Student: The target is a Crp/Fnr family transcriptional regulator from Eubacteriales.

Target sequence: MLSAAGLNRVDLLKELSSYLVNFAEKLPVMEVDRGTVILTPEDPRAVLYLIRDGRVQLYKITADGKQCTLTILQTGDIFGETHLFCTGCRQVYASALTDAVLYSIDSDLFQKLMLENPGLGLQMLAWTSRRLQETEDLLEQIAYGDVRARVLYQLLRLCEDFGMPEEEGCRLNIQLTQQDLANMVAASRETVSTLLGQLGREGLIDTSQRQWLVRCAEIKLDRE

Starting nanobody sequence: QVQLQESGGGLVQAGGSLRLSCAASGGTSSINVMGWFRQAPGKEREFVAASDRSTGARYYADSVRGRFTISRDNAKNTVYLEMNSLKPEDTAVYYCAAGDDYFGFNLKVDGYNFWGQGTQVTVSS

The two are predicted to dock like this:
């Protein structure tokens, strides 16, 4: 089951920008290179990040050192909110998948903005609810799907979040490696490589270019 | 004690370029953030740019983003500010600053432990 969350990301950035103009303060602009680790679970900083440009992955590291990617964020998305709302909770990892430009927002300032502008608080609640729904959908796929089902689910999610329409499907406006997809589906890169080859022969994906083409209308997910 | 030495200031015409350097010496192993502030006559010192060694992140005031580039040579404990497309409003004394902090809004003067003496940048029209 795919989420409709992508459109609301642009709306949230627009809402936040409007509120920030009202306070006449300049936010610091943070630039990071691809591969930069922005946030770790032990990070004590009380800072919220708003993505202005680029792609950021959120992930956990398993006990045996493997990456479990939770989501890929884009322009208009926020992260780092844990310390704003949850004392004692651990942050996830966040790292840049591309070069990225972020606003860095002090948690006290953001809390003040929400108190002065209840509409912003409602948008945060809506955003959080969509993230919860996405997590619940992912949990279903992990609990009941085989690796093929998990790959198909993630390809459809990527189409919804990053798809650019083309003649025969959706071109992903993100460059992913097979290892990136493996991290998203909790499988080895070798398993993912084999599955992508199978899906290519079935006509569901074309990975010959850096931006993959996914024939999302032809993909069916089975809840089993 | 950490000592900061700026260089590279001067007079330049609008649209021109300058490169500032700041070398840190002394007990530099604890320095994480190095950056630049500036102060025009009659105004308060304002943030320009900073580099965070631990993350590699670079921070810019919105007024200089796209025109100024901060870079760092960790082996030399030196930070550079490449200033392009200079405007008369960039005229100021530029101060190097350093601290051991990581942060969200460590863009204010009280977030930095060590300061240089400043170097004058003058942009003529």
């Amino acid at each position: 089951m795919l989420s409709a969350a992508g459109l609301n990301r642009v709306d949230l950035l627009k809402e936040l920008s409007s509120y920030l103009v009202n306070f006449a303060e300049k936010l610091p602009v943070m630039e990071v290179d691809r591969g930069t680790v922005i946030l770790t679970p032990e990070d004590p900083r009380a800072v919220l990040y708003l993505i202005r440009d680029g792609r950021v992955q959120l992930y956990k590291i398993t006990a045996d050192g493997k990456q479990c990617t939770l989501t890929i964020l884009q322009t208009g998305d926020i992260f780092g909110e844990t310390h704003l709302f949850c004392t004692g909770c651990r942050q996830v990892y966040a790292s840049a998948l591309t070069d990225a430009v972020l606003y860095s927002i002090d948690s006290d300032l953001f809390q003040k903005l929400m108190l002065e502008n209840p509409g912003l608080g409602l948008q945060m609640l809506a955003w959080t609810s969509r993230r919860l729904q996405e997590t619940e959908d992912l949990l279903e796929q992990i609990a009941y799907g085989d690796v093929r089902a998990r790959v198909l689910y993630q390809l459809l999610r990527l189409c919804e979040d990053f798809g650019m329409p083309e003649e025969e499907g959706c071109r992903l406006n993100i460059q992913l490696t097979q290892q990136d997809l493996a991290n998203m589906v909790a499988a080895s890169r070798e398993t993912v490589s084999t599955l992508l080859g199978q899906l290519g022969r079935e006509g569901l994906i074309d990975t010959s270019q850096r931006q993959w083409l996914v024939r999302c209308a032809e993909i069916k997910l089975d809840r089993e | 004690q950490v000592q900061l030495q700026e260089s590279g200031g001067g007079l330049v015409q609008a649209g021109g370029s300058l490169r500032l350097s700041c070398a840190a010496s002394g007990g530099t192993s604890s320095i994480n953030v190095m950056g630049w502030f500036r102060q025009a006559p009659g105004k308060e010192r304002e943030f320009v740019a900073a580099s965070d060694r631990s993350t590699g992140a670079r921070y810019y005031a919105d007024s200089v983003r796209g025109r100024f580039t901060i870079s760092r040579d960790n082996a030399k404990n030196t930070v550079y500010l490449e200033m392009n497309s200079l405007k008369p409003e960039d005229t100021a004394v530029y101060y190097c600053a350093a601290g051991d902090d990581y942060f969200g809004f460590n863009l204010k003067v009280d977030g930095y432990n060590f300061w240089g003496q400043g170097t004058q940048v003058t942009v003529s029209s």

All structures and binding outcomes here are a model's predictions, not measurements.

Numbering each chain sequentially, what happens with nanobody mutations T55S in CDR2 and F103E in CDR3?

Tutor: This mutant is predicted to bind far better and becomes the baseline. Ser55, like the threonine, only grazes target Thr36 and Val37. Phe103 brushes target Arg45, whereas Glu103 has no stable contact, and binder Phe105 stops resting on target Ser104. These contacts don't explain the gain, and neither mutation can be credited alone.

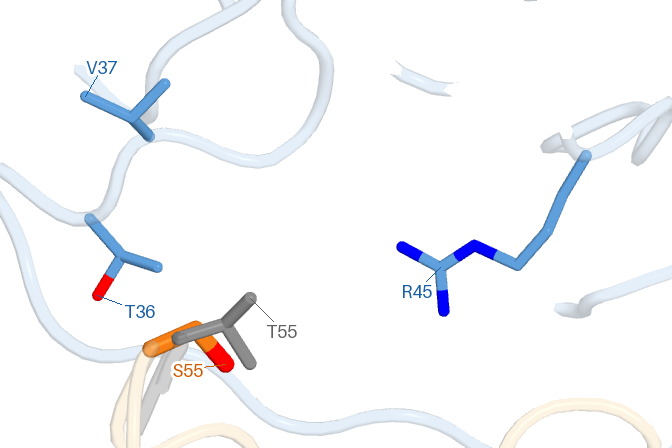
T55S is shown near target Thr36, Val37 and Arg45, with the old side chain gray, the new one orange and target residues blue. Throughout, dashed lines are the polar contacts of just the one model drawn; only those that persist from model to model count as bonds in the text.

Student: What about R58K in CDR2?

Tutor: It is far less likely to bind, by the model, so Arg58 stays. The arginine makes a backbone-to-backbone hydrogen bond with target Glu31 and a salt bridge with target Asp33. With lysine, the nanobody cannot be placed reliably. Both are positive, so arginine's longer reach and broad guanidinium group may be what matters.

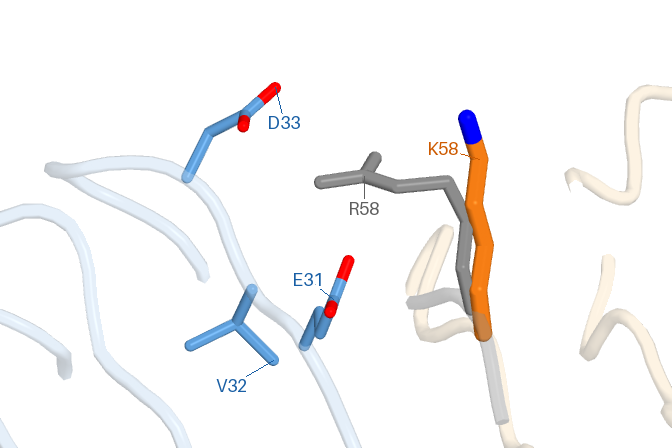
R58K is shown with target Glu31, Val32 and Asp33.

Student: And D52E, in the same loop?

Tutor: It outperforms the baseline in silico and is carried forward. Binder Asp52 has no lasting contact with the target, while Glu52 forms a salt bridge with target Arg45. The extra methylene probably brings the same negative charge within reach.

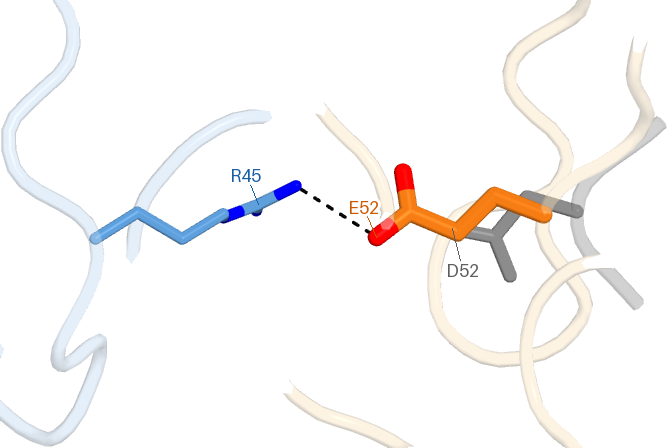
D52E is shown with target Arg45.

Student: How does R58Y do with F105Y in CDR3?

Tutor: Predicted binding is far worse, and both are dropped. In the baseline, Arg58 pairs with target Asp33 and Phe105 lies against target Arg45. The mutant has no dependable placement to compare. Tyrosine at 58 cannot form the salt bridge, a plausible cause, though F105Y may contribute.

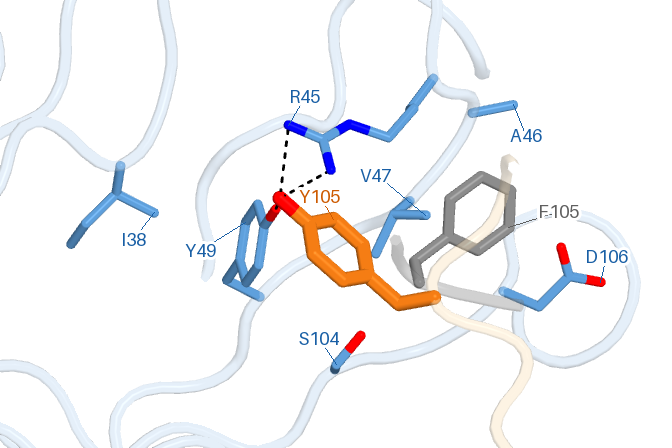
F105Y is shown amid target residues including Arg45, Val47, Ser104 and Asp106.

Student: What if R58K comes with Y102W in CDR3?

Tutor: The pair underperforms by a wide margin in silico, leaving the baseline unchanged. Tyr102 rests on target Pro44, and the larger Trp102 spreads over target Asp43, Pro44 and Arg45. Lys58 keeps the backbone bond to target Glu31 but lacks the bridge to Asp33. Broader packing apparently does not make up for that loss.

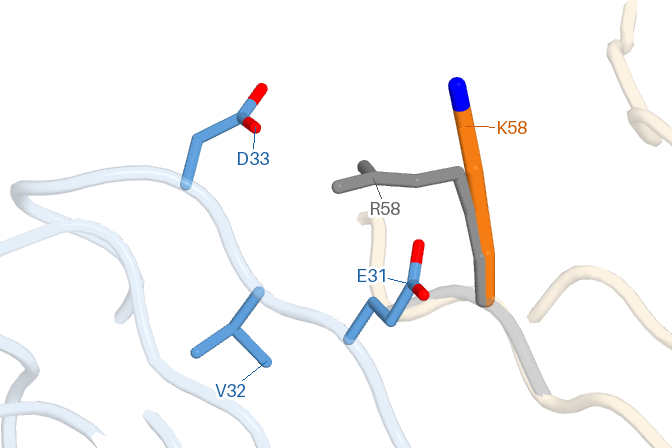
R58K is shown beside target Glu31, Val32 and Asp33.

Student: What does Y59F in CDR2 do?

Tutor: It is predicted to bind about as well, and the baseline keeps Tyr59. Either ring sits against target Met30, which suggests the hydroxyl adds little here.

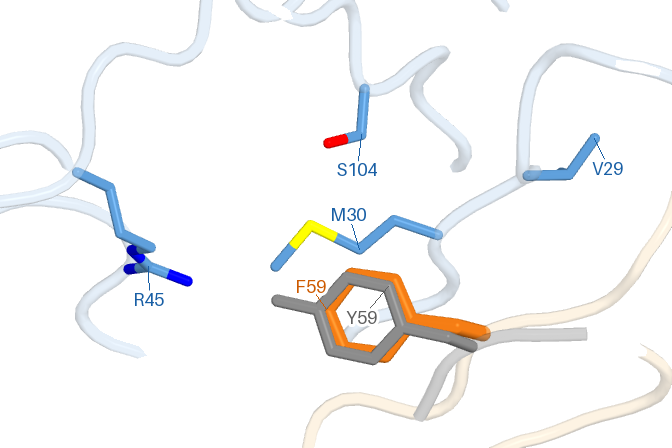
Y59F is shown with target Val29, Met30, Arg45 and Ser104.

Student: How about Y102L and L107S, both in CDR3?

Tutor: By the model, this mutant is more likely to bind, and it becomes the baseline. Where Tyr102 packs against target Pro44, Leu102 only skims Pro44 and Arg45. Ser107 keeps the contact that Leu107 makes with target Pro28. Neither position seems to need its larger side chain, but the contacts don't reveal why the pair helps or which mutation is responsible.

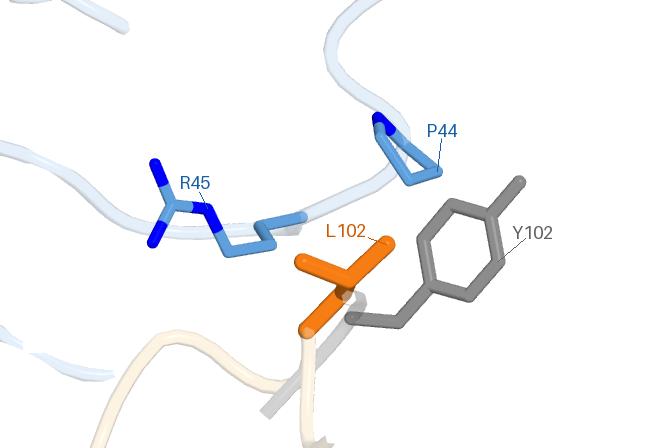
Y102L is shown with target Pro44 and Arg45.

Student: And Y59W?

Tutor: It is predicted to bind worse, so tyrosine stays. In this baseline Tyr59 lies against both Pro28 and Met30 of the target, while Trp59 keeps only Met30. Since phenylalanine is tolerated, a single six-membered ring may fit this nonpolar patch better than a bulky indole.

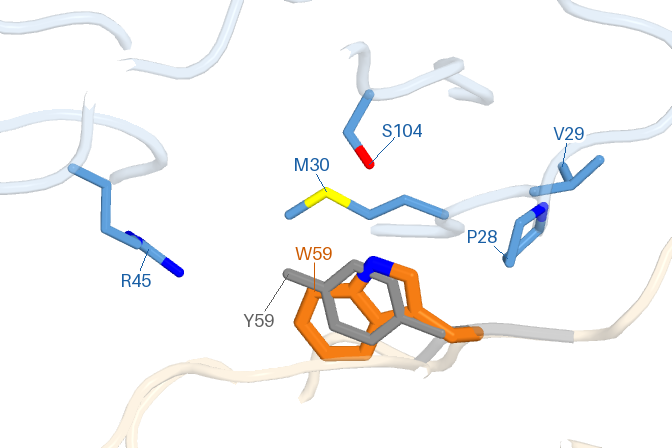
Y59W is shown with target Pro28, Val29, Met30, Arg45 and Ser104.

Student: What comes of R58K with F105I?

Tutor: This mutant underperforms in silico and is set aside. Lys58 holds the backbone bond to target Glu31, but loses arginine's packing against that residue and the salt bridge to target Asp33. Phe105 now leans on target Asp106, whereas Ile105 merely grazes target Val47. Either loss could contribute.

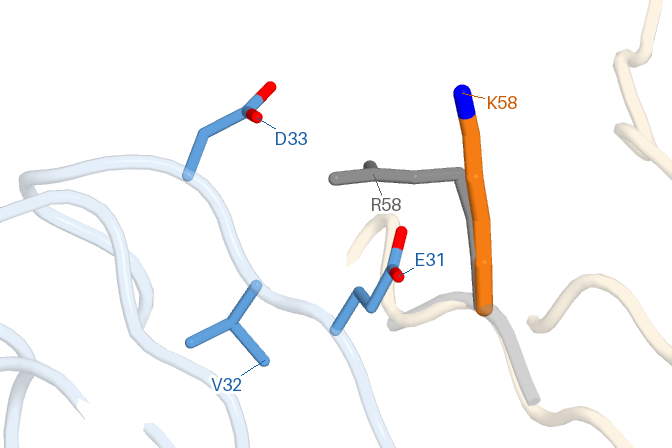
R58K is shown near target Glu31, Val32 and Asp33.

Student: What about R58V alone?

Tutor: The model makes it far less likely to bind, and Arg58 remains. Valine also preserves the backbone bond to target Glu31, but this short, neutral side chain neither packs against Glu31 nor bridges to Asp33. Binder Phe105 gains contacts with target Pro28 and Ser104, evidently without compensating. That points to the arginine side chain itself as important.

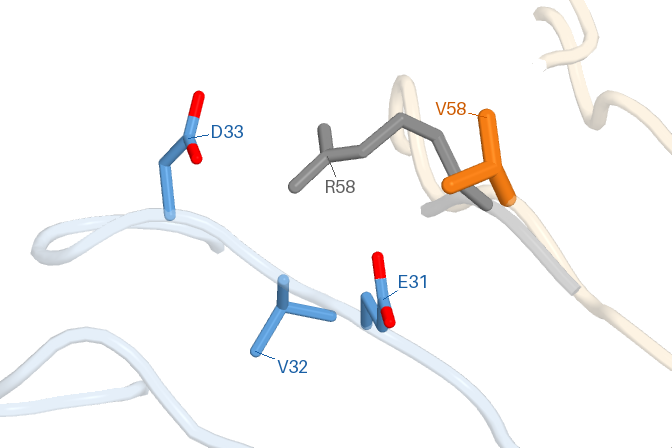
R58V is shown with target Glu31, Val32 and Asp33.

Student: How do E52D and Y59N fare together?

Tutor: They are predicted to bind far worse, and neither is kept. Baseline Glu52 pairs with target Arg45 and Tyr59 covers target Pro28 and Met30, but the mutant has no trustworthy binding arrangement. Shortening the acid reverses an earlier gain, and small, polar asparagine probably replaces a ring poorly. Their effects can't be separated.

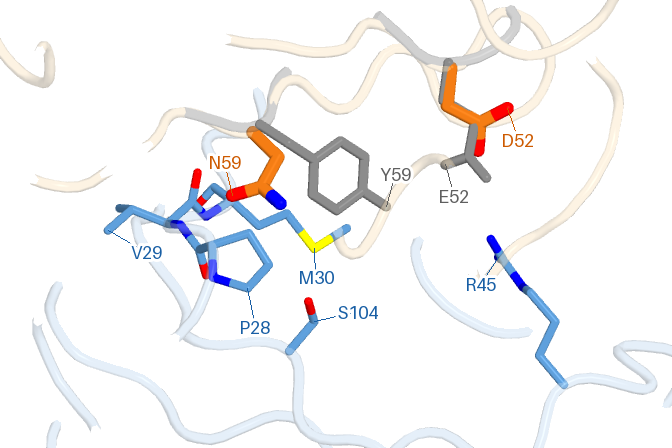
Y59N and E52D are laid onto the earlier design's pose, with target Pro28, Val29, Met30, Arg45 and Ser104.

Student: And N106P with K108Y, in CDR3?

Tutor: In silico, the mutant performs about the same, so the baseline stands. Binder position 106 makes no persistent contact as asparagine or proline. Lys108 makes none either, while Tyr108 hydrogen-bonds to target Asp106. An added bond need not improve predicted binding, perhaps because the polar groups give up bonds to water to form it.

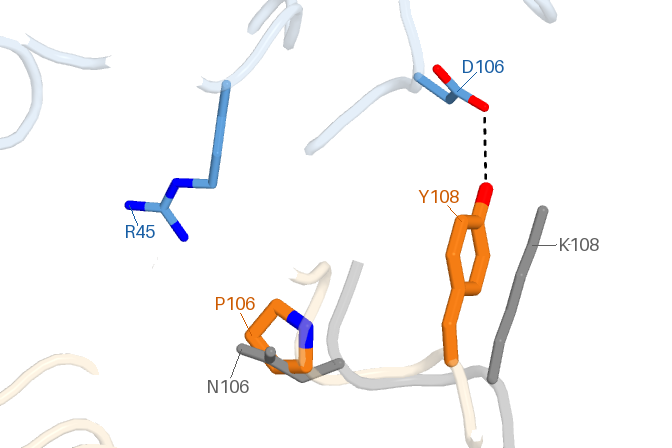
K108Y and N106P are shown with target Arg45 and Asp106.

Student: What happens with R58A plus Y59W?

Tutor: It is much less likely to bind, by the model, and is not adopted. In the baseline, Arg58 engages target Glu31 and Asp33, and Tyr59 engages target Pro28 and Met30. The mutant's placement is too uncertain to read contacts from. Alanine cannot form a salt bridge and Y59W is unfavorable alone, so both may contribute.

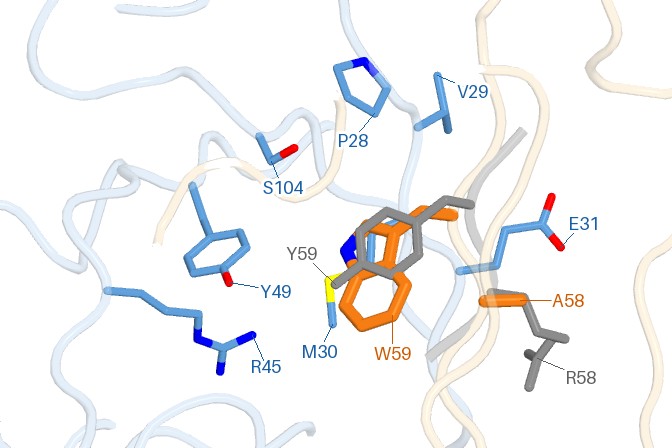
Y59W and R58A are shown with target residues including Pro28, Val29, Met30 and Glu31.

Student: What about R58H with G104V in CDR3?

Tutor: It greatly underperforms in silico, and the baseline holds. The nanobody shifts on the target: His58 loses arginine's contacts with target Glu31 and Asp33 and only brushes Ile38 and Asp43. Gly104 lightly touches target Arg45 and Val47, whereas Val104 settles on target Pro28 and Met30, and binder Ser107 comes off Pro28. Losing the arginine may loosen the original arrangement, or the valine may favor another.

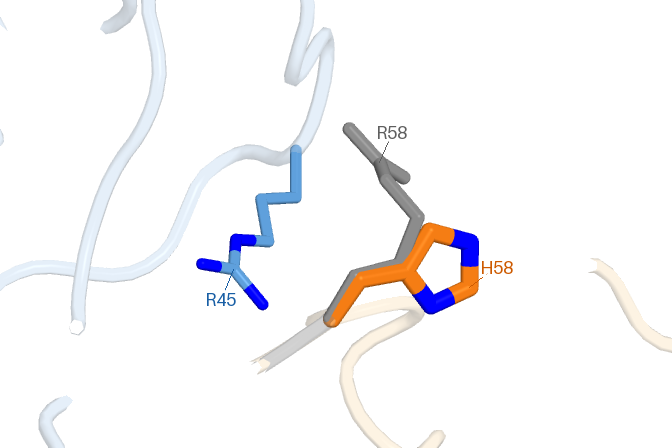
R58H is shown with target Arg45, the old binder laid onto the new pose.

Student: Which design is best overall?

Tutor: The one carrying D52E, T55S, Y102L, F103E and L107S. It is predicted to bind far better than the starting nanobody, with a confidently modelled interface.

Final sequence: QVQLQESGGGLVQAGGSLRLSCAASGGTSSINVMGWFRQAPGKEREFVAASERSSGARYYADSVRGRFTISRDNAKNTVYLEMNSLKPEDTAVYYCAAGDDLEGFNSKVDGYNFWGQGTQVTVSS

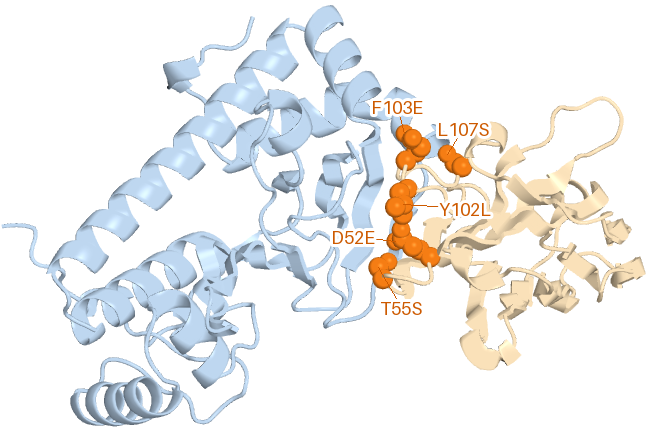
The whole final complex is shown with the target pale blue, the binder pale orange and side chains that differ from the start as orange spheres.

Student: So what does this target want from a binder?

Tutor: The predictions favor CDR2 and the adjoining framework lying along the target strand from Val29 to Val32. Binder Arg58 and Tyr60 make backbone hydrogen bonds to target Glu31 and Val29, respectively, and binder Ala57 rests on target Met30. Framework Asp62 pairs with target Arg52, and framework Arg65 with target Glu31, although no mutant tests positions 57, 60, 62 or 65.

Among the tested positions, the predictions favor arginine at 58 for target Asp33, glutamate at 52 to reach target Arg45, and tyrosine or phenylalanine at 59 against target Met30. CDR3 appears more tolerant, accepting smaller residues at 102 and 107 together. They disfavor shortening Glu52, enlarging Tyr59 to tryptophan and, most consistently, replacing Arg58, even with lysine or alongside new packing elsewhere.